Engineer: The surface this binder covers is mostly strand and loop, centred on the N-terminal stretch of a PARP-type domain-containing protein from Corallococcus.

The target sequence: MAIIIKGITRCRICGSGDLSLPYIGTSGMAFPKGDELHPYCDALLHLDCLARWPHRERFSRGYFDRRRDDPDRSNGVLLAERRTWLLRCGPASPDAEPYFAEVLLIDWPMRLYSRWAQWDDYVAQGYGQRLSGEALMAAGQVMSEVRQVAPTLEVLGALRQQALTQPSPGGSER

The starting design, a 68-residue minibinder: NDVRLRVLRQRRDADGNLVLRLRNENASEGSSSPLARKGRPDVEVEVVPDPMTLDEIKERVAEILRAV

Predicted structure:
Amino acid sequence: MAIIIKGITRCRICGSGDLSLPYIGTSGMAFPKGDELHPYCDALLHLDCLARWPHRERFSRGYFDRRRDDPDRSNGVLLAERRTWLLRCGPASPDAEPYFAEVLLIDWPMRLYSRWAQWDDYVAQGYGQRLSGEALMAAGQVMSEVRQVAPTLEVLGALRQQALTQPSPGGSER
Amino acid sequence: NDVRLRVLRQRRDADGNLVLRLRNENASEGSSSPLARKGRPDVEVEVVPDPMTLDEIKERVAEILRAV
């Protein structure tokens, strides 16, 4: 569980506590104790450090797979999935008003999160406000594909309605 | 060294993270003690979403602060 205490928590890659630099927090046991990547599963990581980190792709794939494959830790209903990203929204209950949408990337261990009502602005440009460098470029490439699937809040809502009212067929497997 | 945390403020940020402002009840009492070299000001904590209760979060933060 990633707890970031300002003035105390440091980047697990470089050891710096400078939170003026762009960063993310990770959470969950994507790698077991004994794996060299275990210490990074519950950590603060600077985006520039991630960009230069030799383990980024292996770490991010395991982090993505954990979040994709563990429905008990899912915060929402799957709306779309591609080889390099997935889009979900929550809460999953059909009786609850939608609260958020999120995009997970396979190559970066970060969560692109939007409040539901902000989706139009978020999918267009808001996703990049806390990103920089290679992470921003990677998010931009993914979000250009996401915009093709869910360009507006109205389309996002239709995807949610479809996902909540259809049986979960084998089509969700790929 | 005893850390007892009270939540002063709780909000959800734009990224969906829980943001807490915590006061260590044991550290905030003395304002000008020279020997309390590190009077603990209120602490701001960002929690990446995970299935944890507020009590679990507070206990984990207290553990970290005691180790400092």

How do they meet?

Analyst: The binder's third strand and the following loop pair with the backbone of target Ala2, Ile4 and Lys6, while its helix covers target Met1, Ile3 and Ile5. These structures and binding effects are all model predictions, and experiments might show otherwise. Each round mutates the best design so far, the template.

Engineer: Binder Glu46 pairs with target Ile4 and hydrogen-bonds to Tyr23. What does Glu46Asp do?

Analyst: It is predicted to diminish binding. Asp46 keeps the pairing and gains a salt bridge to target Lys6, but loses Tyr23, probably because it is too short. Binder Arg12 and Val47 also lose contacts.

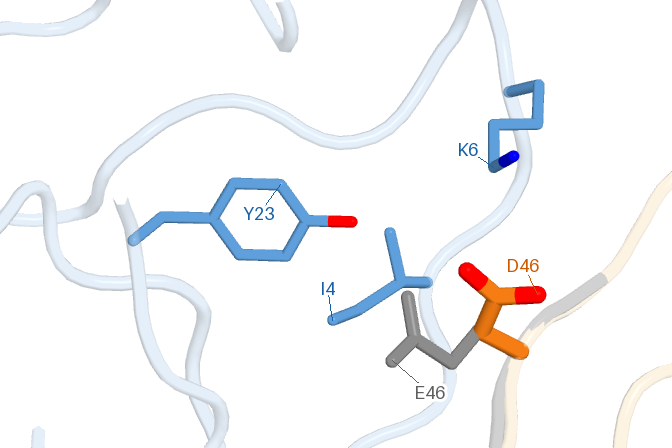
Glu46Asp beside target Ile4, Lys6 and Tyr23, with the old side chain gray, the new orange and target residues blue. The close-ups each come from a single predicted structure, whose polar contacts are dashed; the description keeps to bonds found in a majority of the models.

Engineer: And Val45Tyr, where the valine rests against target Ile5?

Analyst: It scores far below the template, and no reliable bound arrangement emerges. The ring may be too bulky beside the paired strands.

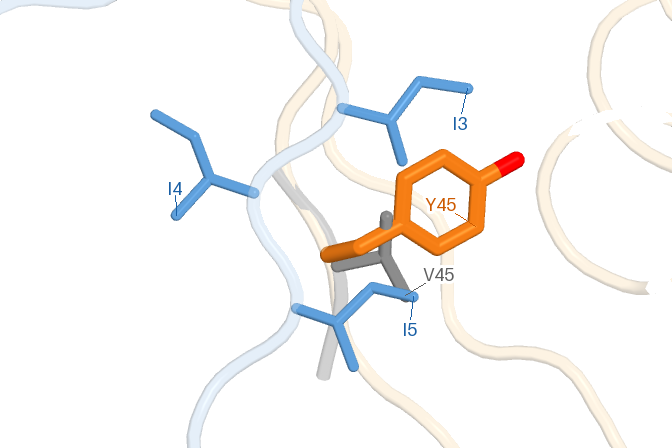
Val45Tyr with target Ile3, Ile4 and Ile5.

Engineer: What about Glu46Ala, at the glutamate that bonds to target Ile4 and Tyr23?

Analyst: That is expected to hurt. The backbone pairing survives, but the Tyr23 bond goes, along with the same Arg12 and Val47 contacts. Both replacements suggest that glutamate's reach matters.

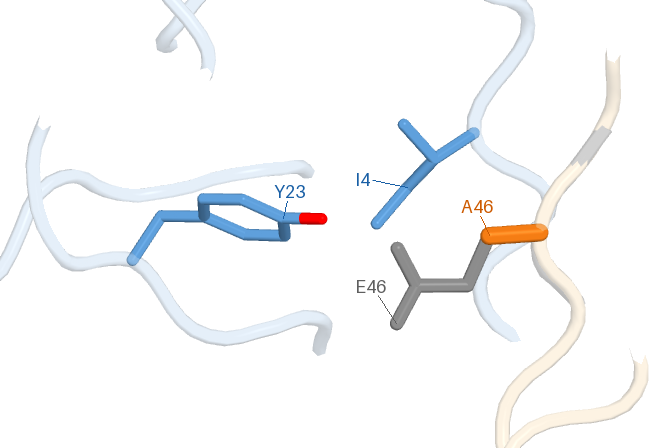
Glu46Ala with target Ile4 and Tyr23.

Engineer: Next come Asp15Ile and Ile64Gln together. The loop aspartate forms a salt bridge with target Arg130, and the helix isoleucine touches target Ile5.

Analyst: The pair is predicted to impair binding severely, leaving no dependable placement. Losing the charge pair or putting a polar group on a hydrophobic patch could each be responsible.

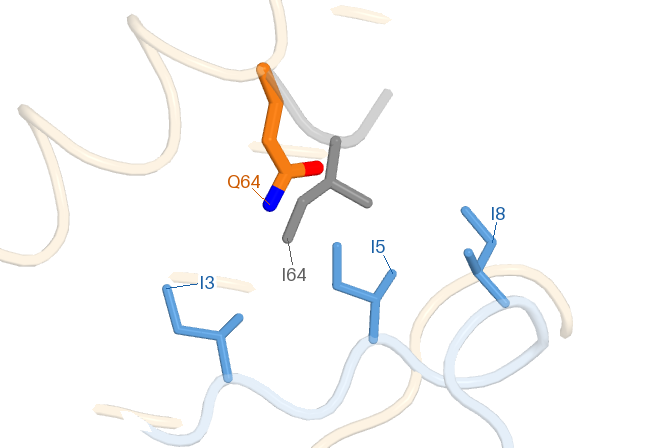
Ile64Gln, laid onto the earlier design's pose, with target Ile3, Ile5 and Ile8.

Engineer: In the binder's first strand, Arg12 has a backbone hydrogen bond with target Arg115. How does Arg12Lys fare?

Analyst: It scores about level, so the template stays. Lys12 makes no lasting contact, while binder Ile64 picks up target Ile3. The original bond seems dispensable.

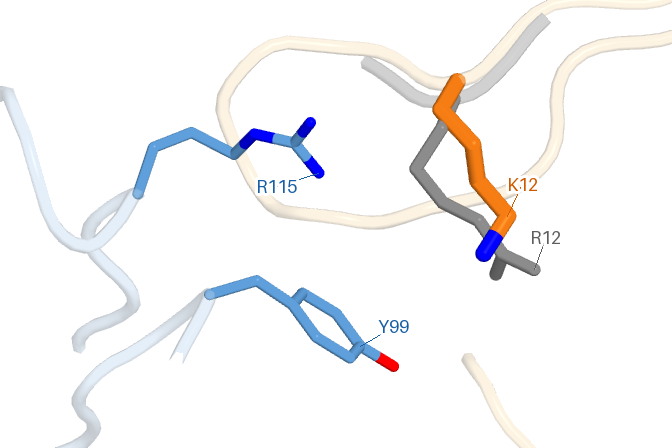
Arg12Lys with target Tyr99 and Arg115.

Engineer: Arg60Tyr changes a helix residue lying against target Met1 and Ile3. What happens?

Analyst: It is predicted to diminish binding. Tyrosine keeps Ile3 but loses Met1, perhaps because a rigid ring cannot span both as arginine's flexible chain does.

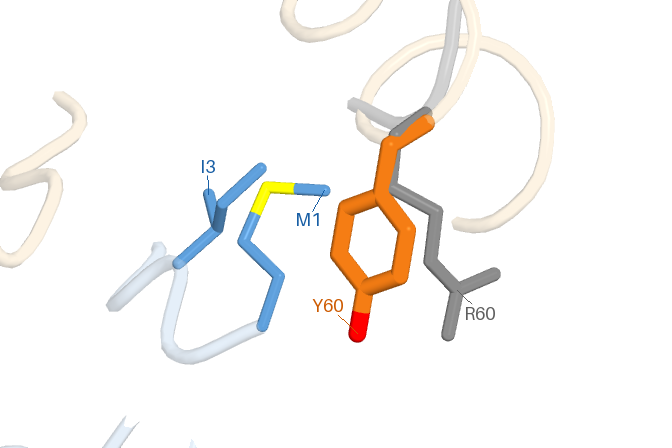
Arg60Tyr with target Met1 and Ile3.

Engineer: What of Val47Ile with Asp50Phe? The strand valine touches target Ile3, while the loop aspartate touches target Met1 and hydrogen-bonds to Ser27.

Analyst: Together they score below the template. Both new side chains lean on Met1, and binder Ile64 now meets Ile3. Phenylalanine cannot make the Ser27 bond, but the shifted packing at position 47 could equally be the cause.

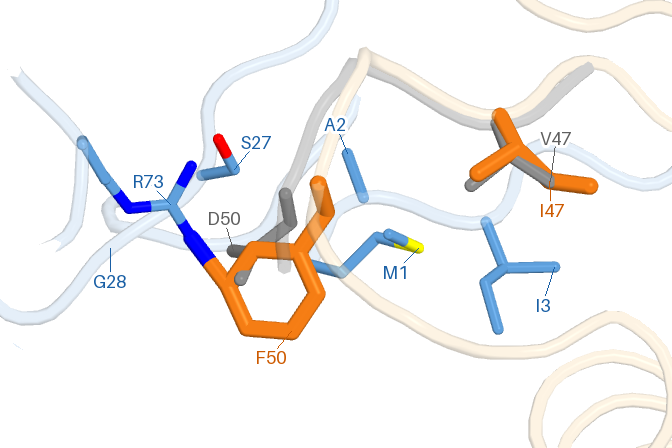
Asp50Phe and Val47Ile with target Met1, Ala2, Ile3, Ser27, Gly28 and Arg73.

Engineer: Val47Gly and Val61Ile alter a strand valine and a helix valine, both contacting target Ile3. The result?

Analyst: They are expected to hurt badly, and the binder's position becomes uncertain. Glycine may loosen the strand, or isoleucine may crowd the interface; this round cannot separate them.

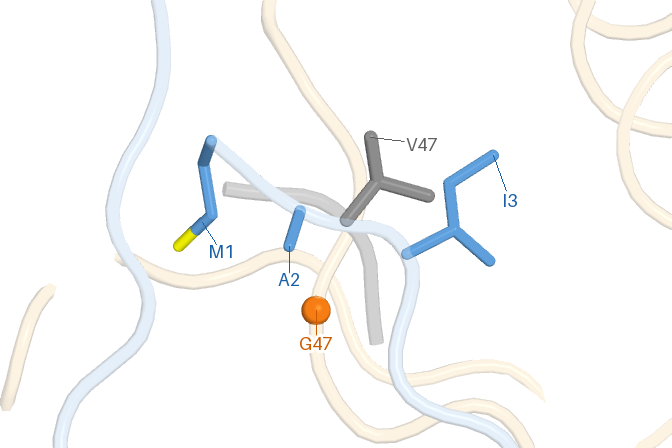
Val47Gly with target Met1, Ala2 and Ile3.

Engineer: How about Ile64Val, at the helix contact with target Ile5?

Analyst: Predicted binding hardly changes, and the template keeps isoleucine. Valine still reaches Ile5, so a slightly smaller hydrophobic residue apparently suffices.

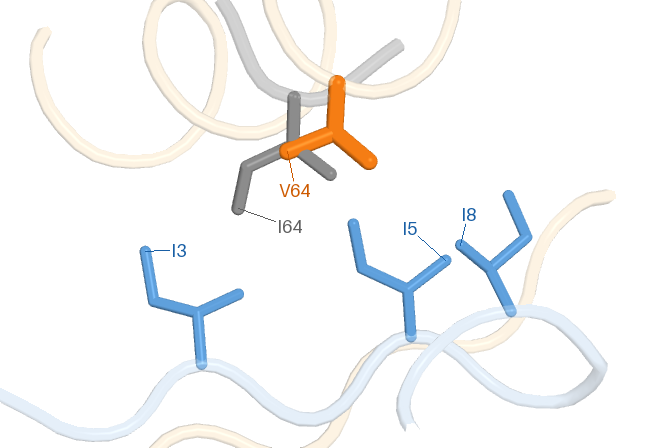
Ile64Val with target Ile3, Ile5 and Ile8.

Engineer: Then Ala14Ile with Val45Phe? The loop alanine grazes target Tyr113, and the valine sits against target Ile5.

Analyst: This variant scores far below the template. Ile14 only brushes target Tyr113 and Arg130. Phe45 touches Ile3 and Ile5, but binder Glu44 loses target Lys6, backbone bond included, and Val47 loses Ile3. Given Val45Tyr, a ring disturbing the strand pairing is plausible, though Ala14Ile may contribute.

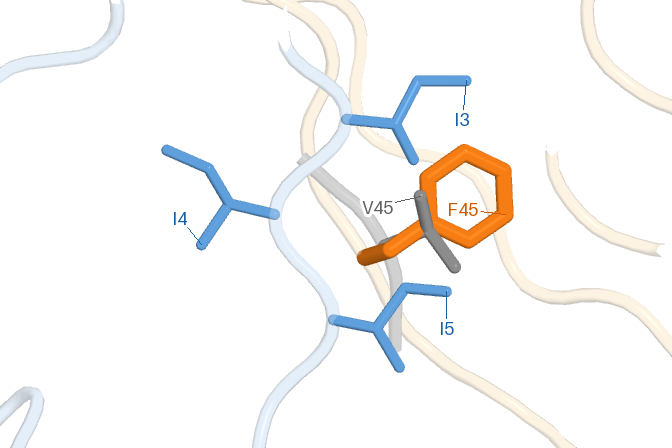
Val45Phe with target Ile3, Ile4 and Ile5.

Engineer: Binder Met52, in a loop, lies against target Met1. What does Met52Gln do?

Analyst: It is predicted to impair binding. Gln52 still meets Met1, as binder Ile57 now does, and Ile64 replaces Val47 against target Ile3. A polar amide is probably a poorer partner for the target's greasy methionine.

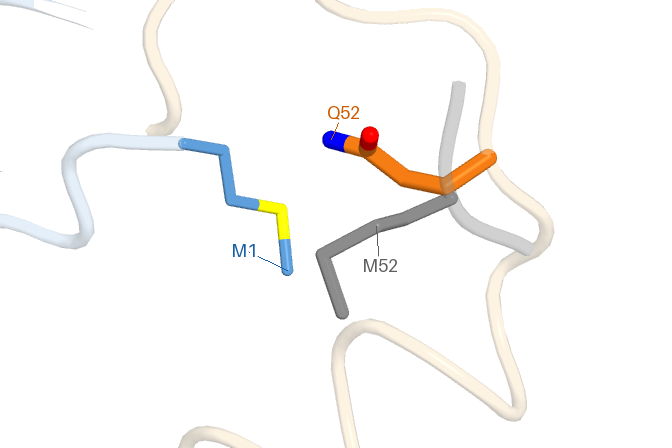
Met52Gln with target Met1.

Engineer: And Val68Leu, where the binder's C-terminus touches target Ile8?

Analyst: It is expected to make little difference and is not kept. Leucine holds Ile8, although binder Val45 loses target Ile5. The chain end seems to have room for either residue.

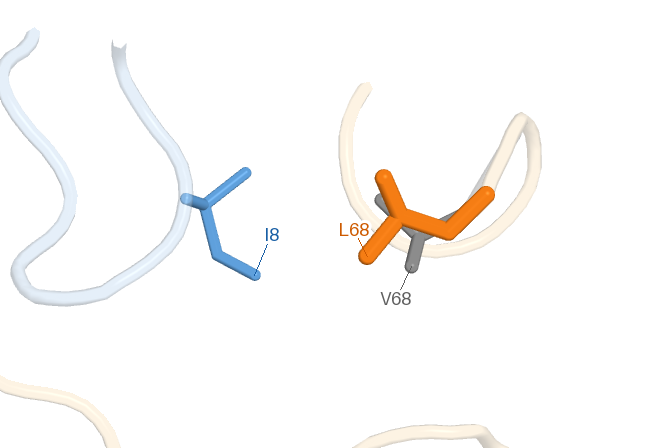
Val68Leu with target Ile8.

Engineer: Binder Glu44 lies along target Lys6 and pairs with its backbone. What about Glu44Phe?

Analyst: It scores about the same, leaving the template unchanged. Phenylalanine keeps both contacts, suggesting that the backbone matters more here than the charge.

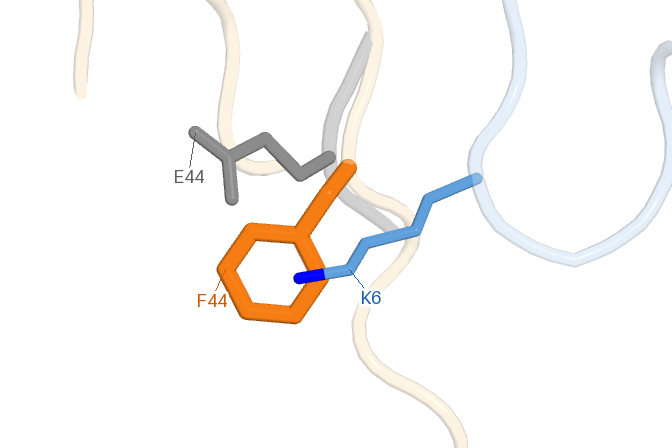
Glu44Phe with target Lys6.

Engineer: Gly16Asp comes with Pro51Arg. The second-strand glycine skims target Tyr113, and the loop proline has no consistent contact. How do they fare?

Analyst: They are predicted to improve binding, and both enter the template. Asp16 rests on Tyr113 and forms a salt bridge with target Arg111, while Arg51 forms one with target Asp72. Binder Arg12 loses target Arg115, and Val47 loses Ile3. The added charge pairs likely outweigh those losses, though neither mutation can be credited alone.

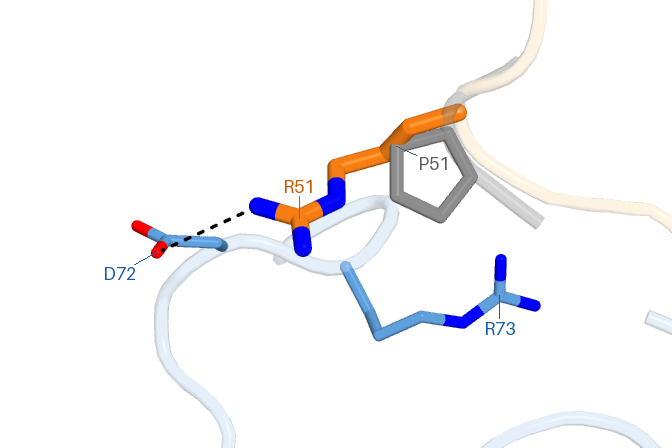
Pro51Arg with target Asp72 and Arg73.

Engineer: In that template, loop residue Pro49 has a backbone hydrogen bond to target Arg73. What does Pro49Glu do?

Analyst: It is predicted to boost binding greatly and is carried forward. Glu49 lies against target Ser27 and forms salt bridges with Arg67 and Arg73. Binder Val48 and Asp50 lose Ser27, Asp50 also leaves Met1, and Arg51 sits near the like-charged Arg73. An acid between the target's arginines appears to more than repay these costs.

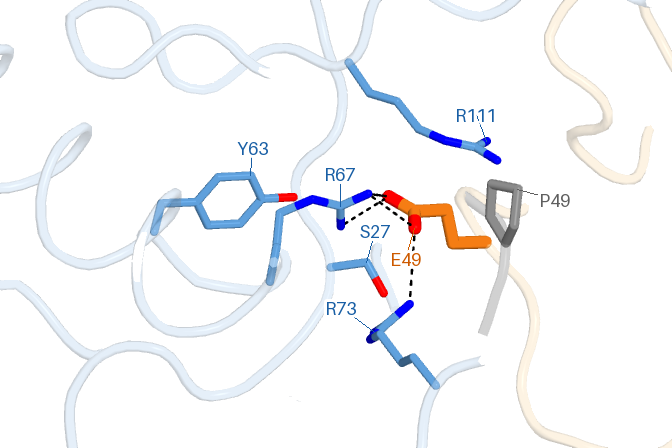
Pro49Glu with target Ser27, Tyr63, Arg67, Arg73 and Arg111.

Engineer: And Val61Tyr? That helix valine now only brushes target Ile3 and Ile5.

Analyst: It scores far below the template. Tyr61 contacts Ile5, and binder Asp16, Val45 and Val48 gain contacts, but Val47 and Ile57 lose target Met1. The ring may shift the helix, though the contacts alone do not explain so large a drop.

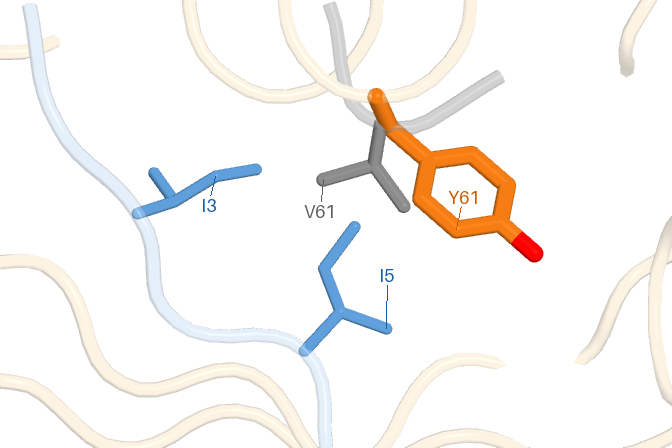
Val61Tyr with target Ile3 and Ile5.

Engineer: Which design comes out best overall?

Analyst: The one carrying Gly16Asp, Pro49Glu and Pro51Arg, which scores far above the start and has a confidently predicted interface.

Its sequence: NDVRLRVLRQRRDADDNLVLRLRNENASEGSSSPLARKGRPDVEVEVVEDRMTLDEIKERVAEILRAV

In this model, binder Asp16 forms its salt bridge with target Arg115, and Arg51 lies against target Arg73 instead of Asp72, so those residues' exact partners are uncertain.

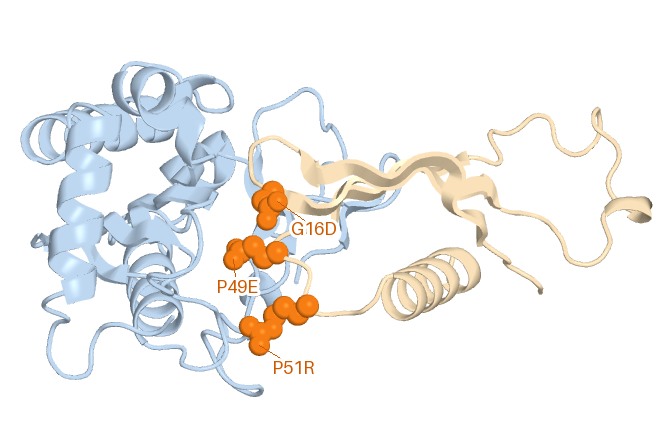
The final complex, target pale blue and binder pale orange, with side chains that differ from the start as orange spheres.

Engineer: So what does this target want from a binder?

Analyst: The predictions favor backbone pairing from binder positions 44, 46 and 48 to target Lys6, Ile4 and Ala2. Position 44 tolerates a ring, while 46 prefers glutamate, which reaches target Tyr23.

Over target Met1, Ile3, Ile5 and Ile8, they favor compact hydrophobic residues at 45, 47 and 61, methionine at 52 and arginine at 60, with some freedom in aliphatic size at 64 and 68. Around that core they favor acids facing the target's arginines, most clearly Glu49 beside Arg67 and Arg73. Asp15, Asp16 and Arg51 have support only from paired mutations.

They disfavor aromatic rings at 45, 60 and 61, shorter side chains at 46, and a polar amide at 52.